# Swapping residues in a minibinder against a winged helix protein

The target is a winged helix DNA-binding domain-containing protein from Bacteroidota, or possibly one domain of it.

Target sequence: MFKELNPLLHSELRLAIMSILVSVEEAEFSYLKQQTGATAGNLSVQIDKLNKAEYVEVIKTFKGKMPCTICKITPKGLEAFEEYVDALKSYITLPRV

Starting binder sequence: MSIEEFYDEQFREIKEKKLSPEEASELADAAMAKVEEALRKKADRVNKAEATGDPNLPKLRKELEEFKKAYTKDTSRFEKAVIEYVEENQ

Computed backbone of the complex, before any changes:
Amino acid sequence: MFKELNPLLHSELRLAIMSILVSVEEAEFSYLKQQTGATAGNLSVQIDKLNKAEYVEVIKTFKGKMPCTICKITPKGLEAFEEYVDALKSYITLPRV
Amino acid sequence: MSIEEFYDEQFREIKEKKLSPEEASELADAAMAKVEEALRKKADRVNKAEATGDPNLPKLRKELEEFKKAYTKDTSRFEKAVIEYVEENQ
Repeated sequence: MFKELNPLLHSELRLAIMSILVSVEEAEFSYLKQQTGATAGNLSVQIDKLNKAEYVEVIKTFKGKMPCTICKITPKGLEAFEEYVDALKSYITLPRV
Repeated sequence: MSIEEFYDEQFREIKEKKLSPEEASELADAAMAKVEEALRKKADRVNKAEATGDPNLPKLRKELEEFKKAYTKDTSRFEKAVIEYVEENQ
């Protein structure tokens, strides 16, 4: 039976953001931009969507005299990502030879 | 030109030219990068003054702190406006 894929995570960019944050637990916005290749504006929009869902925590601070935005995976975000990966398995059937 | 006036001009261009979400995001990225570069230049002047014992240090620190306050306020407003524009035009 095909399981429902979380629409918020069923997006190339949002899935990439989540995948990175699950791996490193937290990252600077600049790192996420570099790794995804997204524009800052689009990345901001997608992170805002993930933050509103409580999957990602956003901390705006200063690193010395310069601004720094830190994104962190939340426990809820980690659980949602694991559920998404598990649901995706229902769509993956390879023929045996 | 103040940070606010610069961002208002940038957002006006987005709206007047009816930029696509991708084009608006690219323009916003460039705009925020320019403002951040201005902040970096002010921070560098303070760092140099600290290293050399410059008697202007208190004035330079005050100017940096005032610029950081305006930066925080005006960049947040601009970013929110661009996010709303992109979401409305997807």

Every structure and outcome here is computed, and none comes from an experiment.

## E26K/R40Y/E50V

Is predicted binding preserved, improved or reduced following E26K/R40Y/E50V in the binder? Greatly reduced, so the starting sequence remains the working design, the best so far and the basis for the next variant.

All three swaps lie in binder helix 2, where E26 grazes target T39, R40 rests against target M66 and E50 forms a salt bridge with target K65. The variant cannot be placed reliably on the target. Valine cannot keep that salt bridge, but any of the swaps could be responsible.

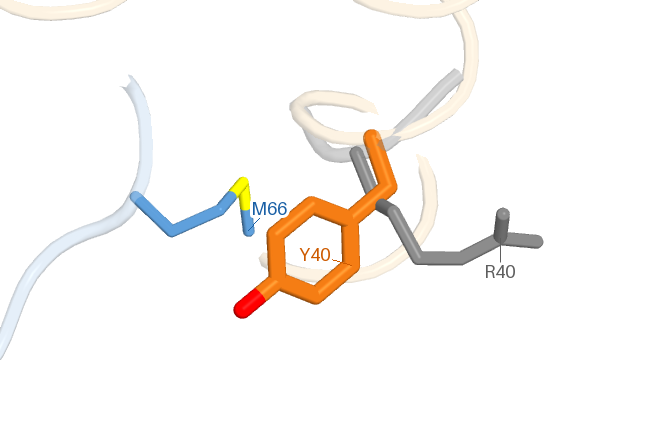
R40Y near target M66, with the variant laid onto the earlier design's pose; old side chains are gray, new ones orange and target residues blue. The close-ups each come from a single predicted structure, whose polar contacts are dashed; a bond that most other predictions lack is treated as absent in the text.

## L64F

Say we engineer L64F into the binder. Is the forecast a gain, a loss or no real change in binding? A large gain, and L64F enters the working design.

Both leucine and phenylalanine at this helix 3 position lie against target K65. The broad ring may cover the lysine's hydrocarbon stem better. Elsewhere, binder E87 reaches target K49, while binder N47 loses its packing with K65 but keeps its hydrogen bond.

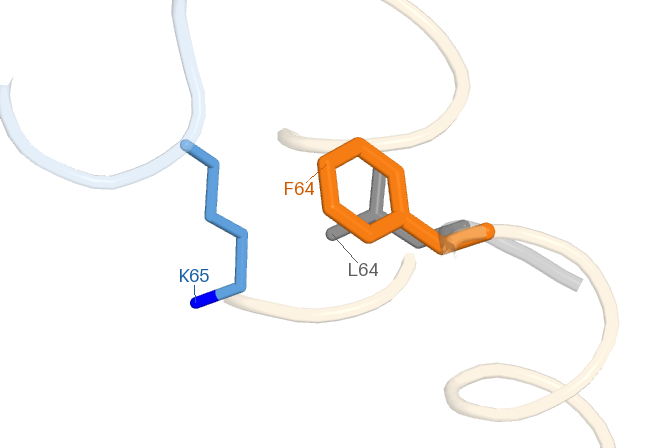
L64F beside target K65.

## A43L/N47D/E87F

Is A43L/N47D/E87F expected to retain less affinity than the working design? Yes, far less.

In helix 2 of the working design, A43 touches target K65 and N47 hydrogen-bonds to it. In helix 3, E87 sits near target D48 and K49. The variant has no dependable bound arrangement, and the three effects cannot be separated.

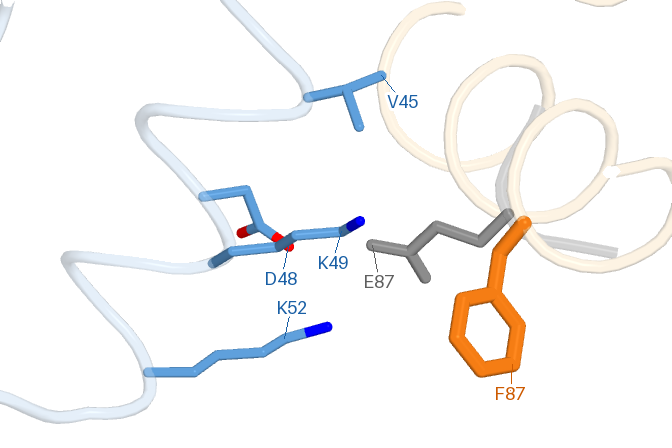
E87F with target V45, D48, K49 and K52.

## S25Q

Is modelled binding impaired by S25Q? Not at all; it is enhanced, and the swap is kept.

Like serine, glutamine at this helix 2 position contacts target G41. Binder E87 meanwhile trades its contact with target K49 for a salt bridge with target K52. A longer neutral side chain may fill the space over the glycine better, though the contacts do not settle the cause.

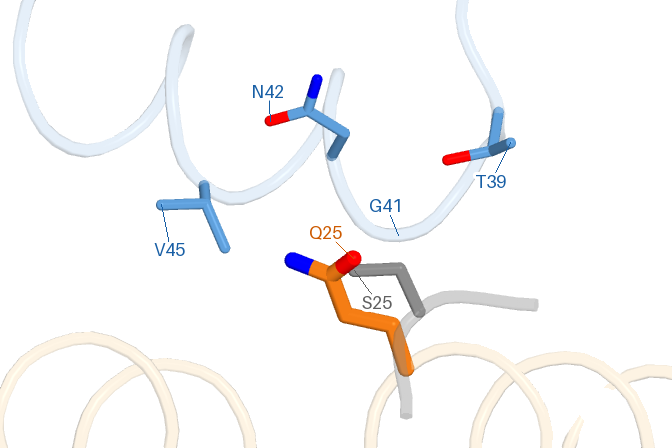
S25Q with target T39, G41, N42 and V45.

## F64E

Does F64E represent an improvement in predicted binding? No, a large regression.

The glutamate forms a salt bridge with target K65, where the ring provided a nonpolar surface. However, binder V46, N47 and E50 all lose their contacts with that lysine. The new charge seems to draw K65 away from its existing partners.

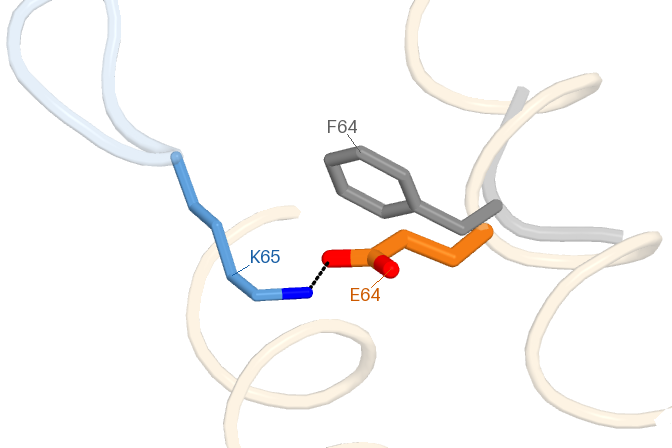
F64E beside target K65.

## D29F/E79W/I83Q

Is D29F/E79W/I83Q predicted to make this a better binder? No, a much worse one.

At binder position 29, phenylalanine still touches target A40 but loses the aspartate's hydrogen bond to the target's G41 backbone. In helix 3, W79 lies against target S44 and V45 and hydrogen-bonds to D48, giving up the glutamate's hydrogen bond to S44 and salt bridge with K60. Of the isoleucine's target partners S44, V45 and D48, Q83 keeps only D48. The new contacts apparently fail to repay these losses, though no single swap can be blamed.

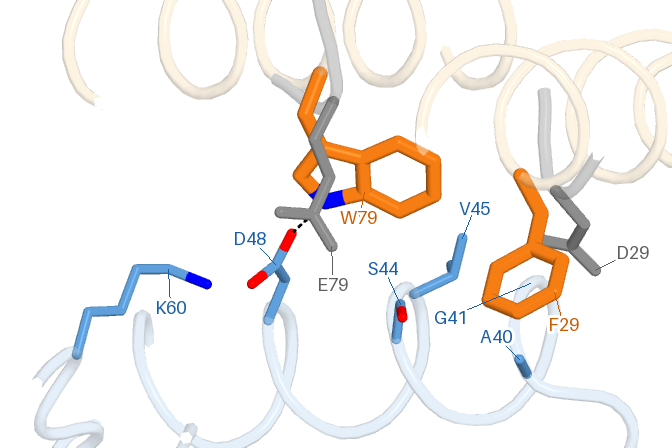
E79W and D29F with target A40, G41, S44, V45, D48 and K60.

## R40L/K68I/E87N

Is computed binding preserved, improved or reduced following R40L/K68I/E87N? Sharply reduced.

These swaps replace binder R40's contact with target M66, K68's with target F62 and E87's salt bridge with target K52. Arginine and lysine have long stems that can lie along nonpolar groups, and shorter branched residues may not substitute for them. With three changes and an uncertain placement, that remains a guess.

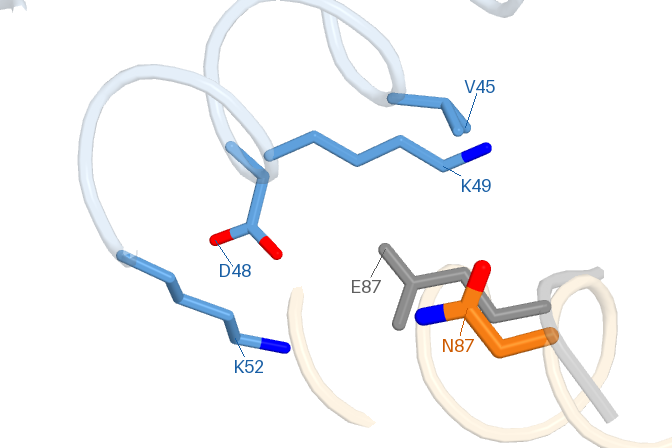
E87N with target V45, D48, K49 and K52, the variant laid onto the earlier design's pose.

## E79K

Say we introduce E79K. Should we expect a gain, a loss or no real change in binding? A large predicted loss.

Binder E79, in helix 3, hydrogen-bonds to target S44 and pairs with target K60. With lysine there, no convincing complex emerges. The reversal probably replaces attraction to K60 with repulsion.

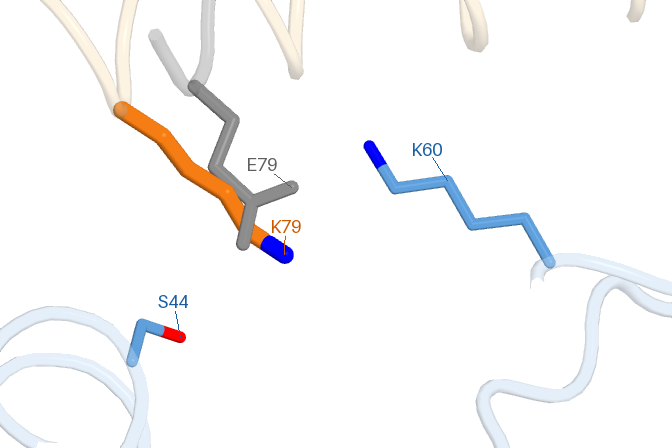
E79K with target S44 and K60.

## Q25D/R40H/E87A

Does Q25D/R40H/E87A retain less predicted affinity than the working design? Yes, much less.

The swaps put an acid where the binder meets target G41, shorten the side chain lying on target M66 and remove the salt bridge with target K52. The variant's position on the target is unresolved, so the loss cannot be traced to one site.

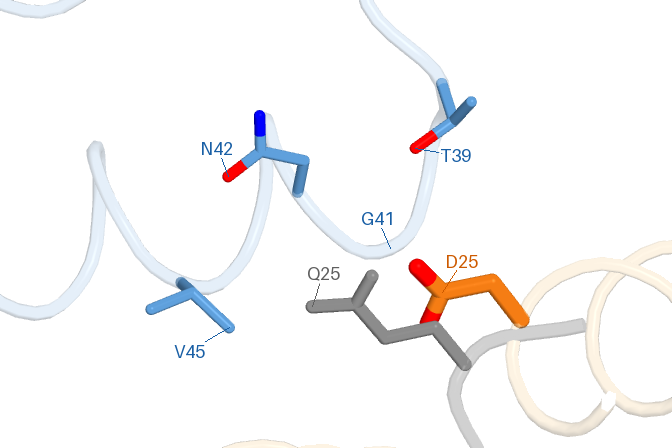
Q25D with target T39, G41, N42 and V45.

## Q25Y

Is binding expected to be impaired by Q25Y? Yes, it is impaired.

Tyrosine reaches beyond target G41 to S44, V45 and D48, hydrogen-bonding to D48. The binder shifts, bringing its E22 to target N42 and its E26 to target G41. It also loses the hydrogen bonds from its D29 to the G41 backbone and from its E79 to S44. The ring appears too bulky to fit without displacing established contacts.

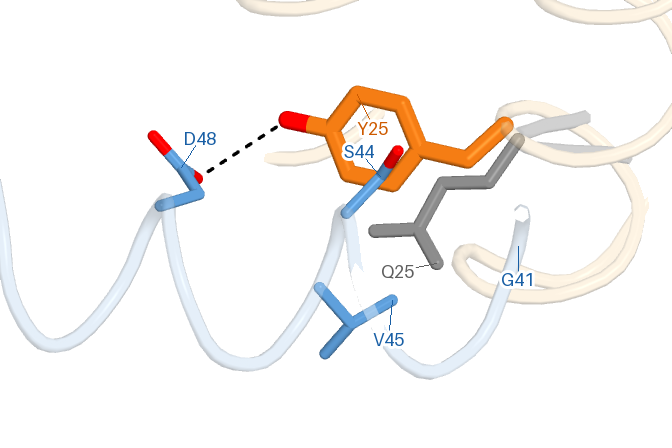
Q25Y with target G41, S44, V45 and D48, the old binder laid onto the new pose.

## E50N

Does E50N represent an improvement in modelled binding? No, a severe regression.

Binder E50 supplies the salt bridge to target K65. Asparagine is shorter and uncharged, and the variant finds no reliable placement. Polarity alone seems insufficient here.

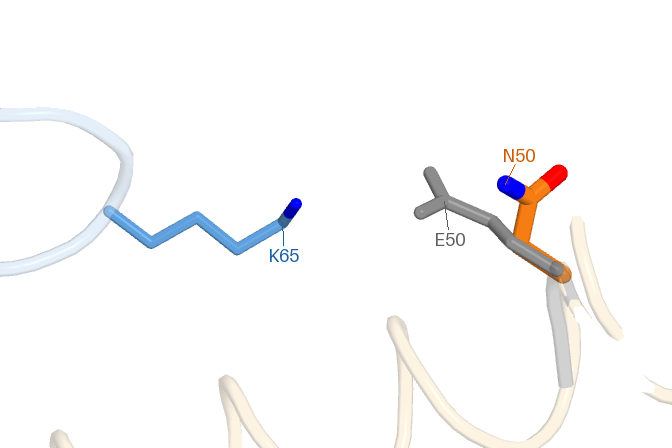
E50N near target K65.

## E87I

Is E87I predicted to make this a better binder? Yes, and it joins the working design.

Binder E87 has a salt bridge with target K52 but also sits close to the like-charged target D48. Isoleucine gives up both and rests against target K49. Relief of repulsion, together with nonpolar contact, plausibly outweighs the lost bridge. The earlier variants carrying F87, N87 or A87 also remove the charge, but their other swaps obscure its effect.

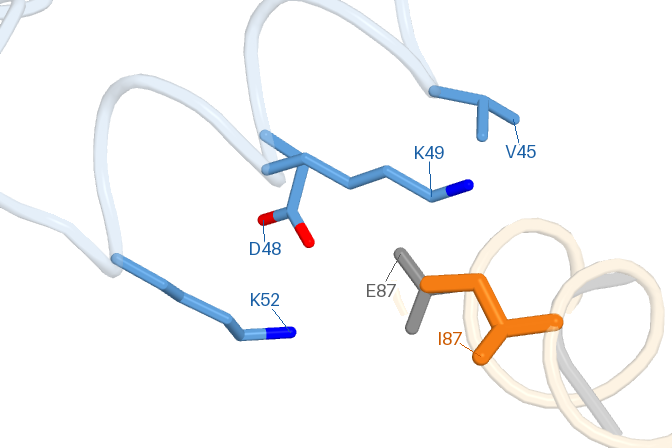
E87I with target V45, D48, K49 and K52.

## Q25N/K80Q/E84D

Is predicted binding preserved, improved or reduced following Q25N/K80Q/E84D? Improved, and all three swaps are carried forward.

Binder N25 keeps the contact with target G41. In helix 3, Q80 brushes target D48 and K52, where lysine had no lasting contact, and neither acid at position 84 engages the target consistently. These small differences do not explain the gain or single out one swap.

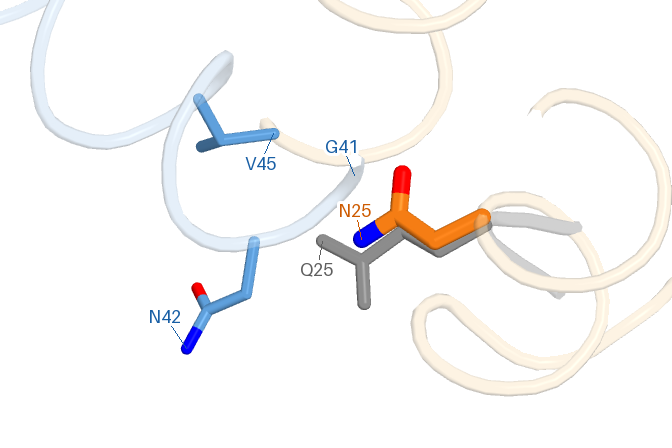
Q25N with target G41, N42 and V45.

## Q90L

Say we build in Q90L. Is the computed result a gain, a loss or no real change in binding? A loss.

Q90, in the loop that ends the binder, hydrogen-bonds to target K49. Leucine only skims that lysine, and its side chain cannot accept a hydrogen bond, which likely accounts for the decline.

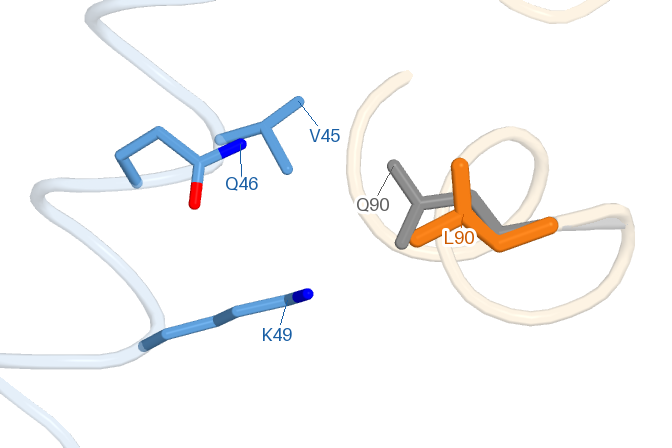
Q90L with target V45, Q46 and K49.

## A43L

Is A43L on its own expected to retain less affinity than the working design? Yes, far less.

Leucine keeps the alanine's contact with target K65 and adds target M66. Yet binder V46, N47 and E50 all lose hold of K65, as they do with F64E. The small alanine probably leaves room for the lysine to reach them.

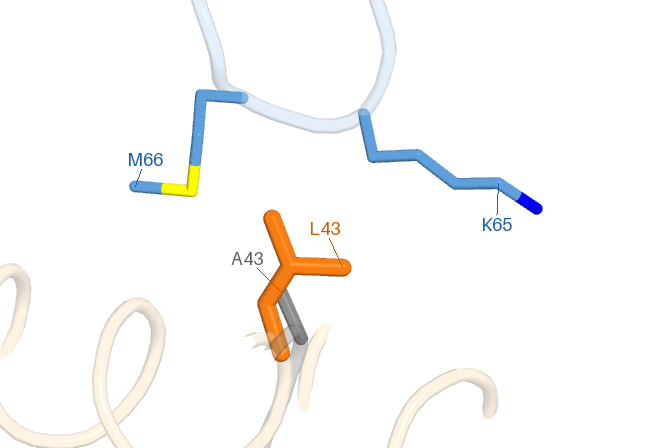
A43L with target K65 and M66.

## L39F

Is predicted binding impaired by L39F? Yes, badly.

Binder L39, in helix 2, sits against target M66 and P67. Phenylalanine keeps both and adds target F62. Binder N47 gains packing with target K65, while binder E36 loses target P67. The ring may crowd a site that leucine already fills, but the contacts hardly explain so large a drop.

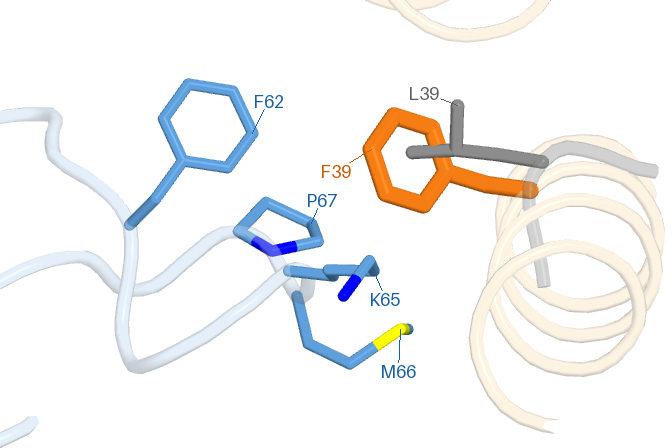
L39F with target F62, K65, M66 and P67.

## E50W

Does E50W represent an improvement in computed binding? No, a major regression.

Tryptophan gives up the salt bridge with target K65 and makes no steady contact of its own. Binder E36 gains target M66, and binder I87 loses a contact with target V45. As with E50N, the missing negative charge is the likely cause.

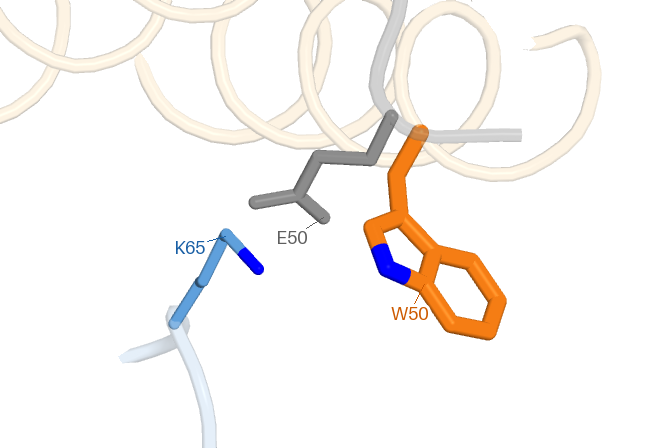
E50W near target K65.

## V46D

Is V46D expected to make this a better binder? No, a far worse one.

Binder V46, in helix 2, lies against target K65, and with aspartate there the bound arrangement becomes uncertain. An acid beside a lysine looks attractive, but this position probably serves the lysine's nonpolar stem. Aspartate is also a poor helix former.

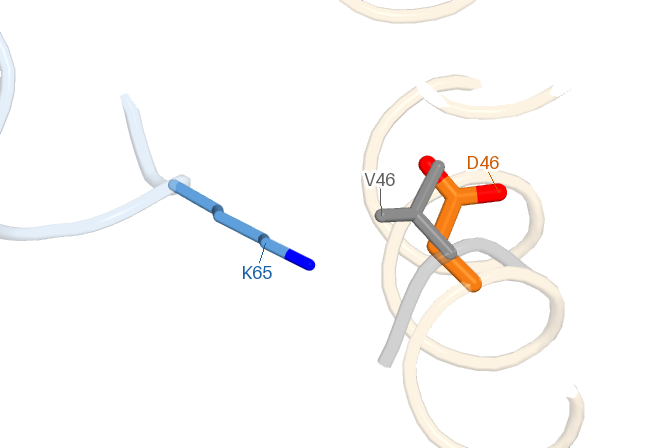
V46D near target K65.

## The resulting design

The best design overall differs from the start by S25N/L64F/K80Q/E84D/E87I. It is predicted to bind far better, with a confidently modelled interface.

Final binder sequence: MSIEEFYDEQFREIKEKKLSPEEANELADAAMAKVEEALRKKADRVNKAEATGDPNLPKLRKEFEEFKKAYTKDTSRFEQAVIDYVIENQ

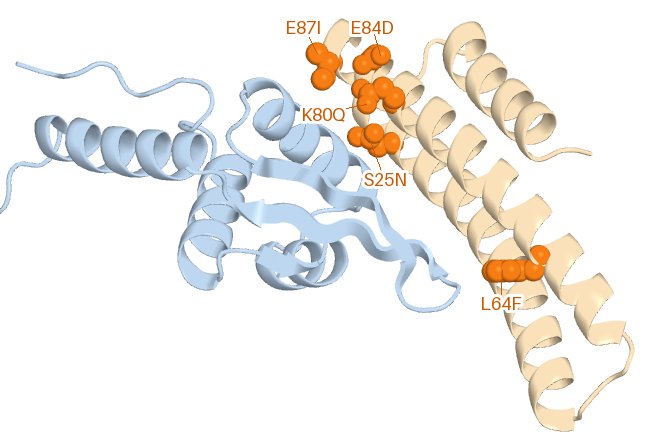
The whole final complex, with the target pale blue, the binder pale orange and side chains that differ from the start as orange spheres.

## What this target wants

The predictions favor a close-fitting cradle for target K65: small A43, nonpolar V46 and aromatic F64 around it, with N47 supplying a hydrogen bond and E50 a salt bridge. Beside it, they favor leucine over phenylalanine at binder position 39, against target M66 and P67. Binder E36, R40, K68 and Y71 also cover the target's F62, M66 and P67 patch, though none is tested alone.

Along the target helix from A40 to K52, the favored binder has a neutral amide at position 25, D29 bonded to the G41 backbone, and acidic E79 linking S44 and K60. Nonpolar I83, V86 and I87 cover target V45, and Q90 offers target K49 a hydrogen bond.

The predictions argue against extra bulk at binder positions 25, 39 and 43, acids at 46, 64 and 87, and loss of the charge at 50 or 79. A new contact or salt bridge tends not to pay when it displaces those already in place.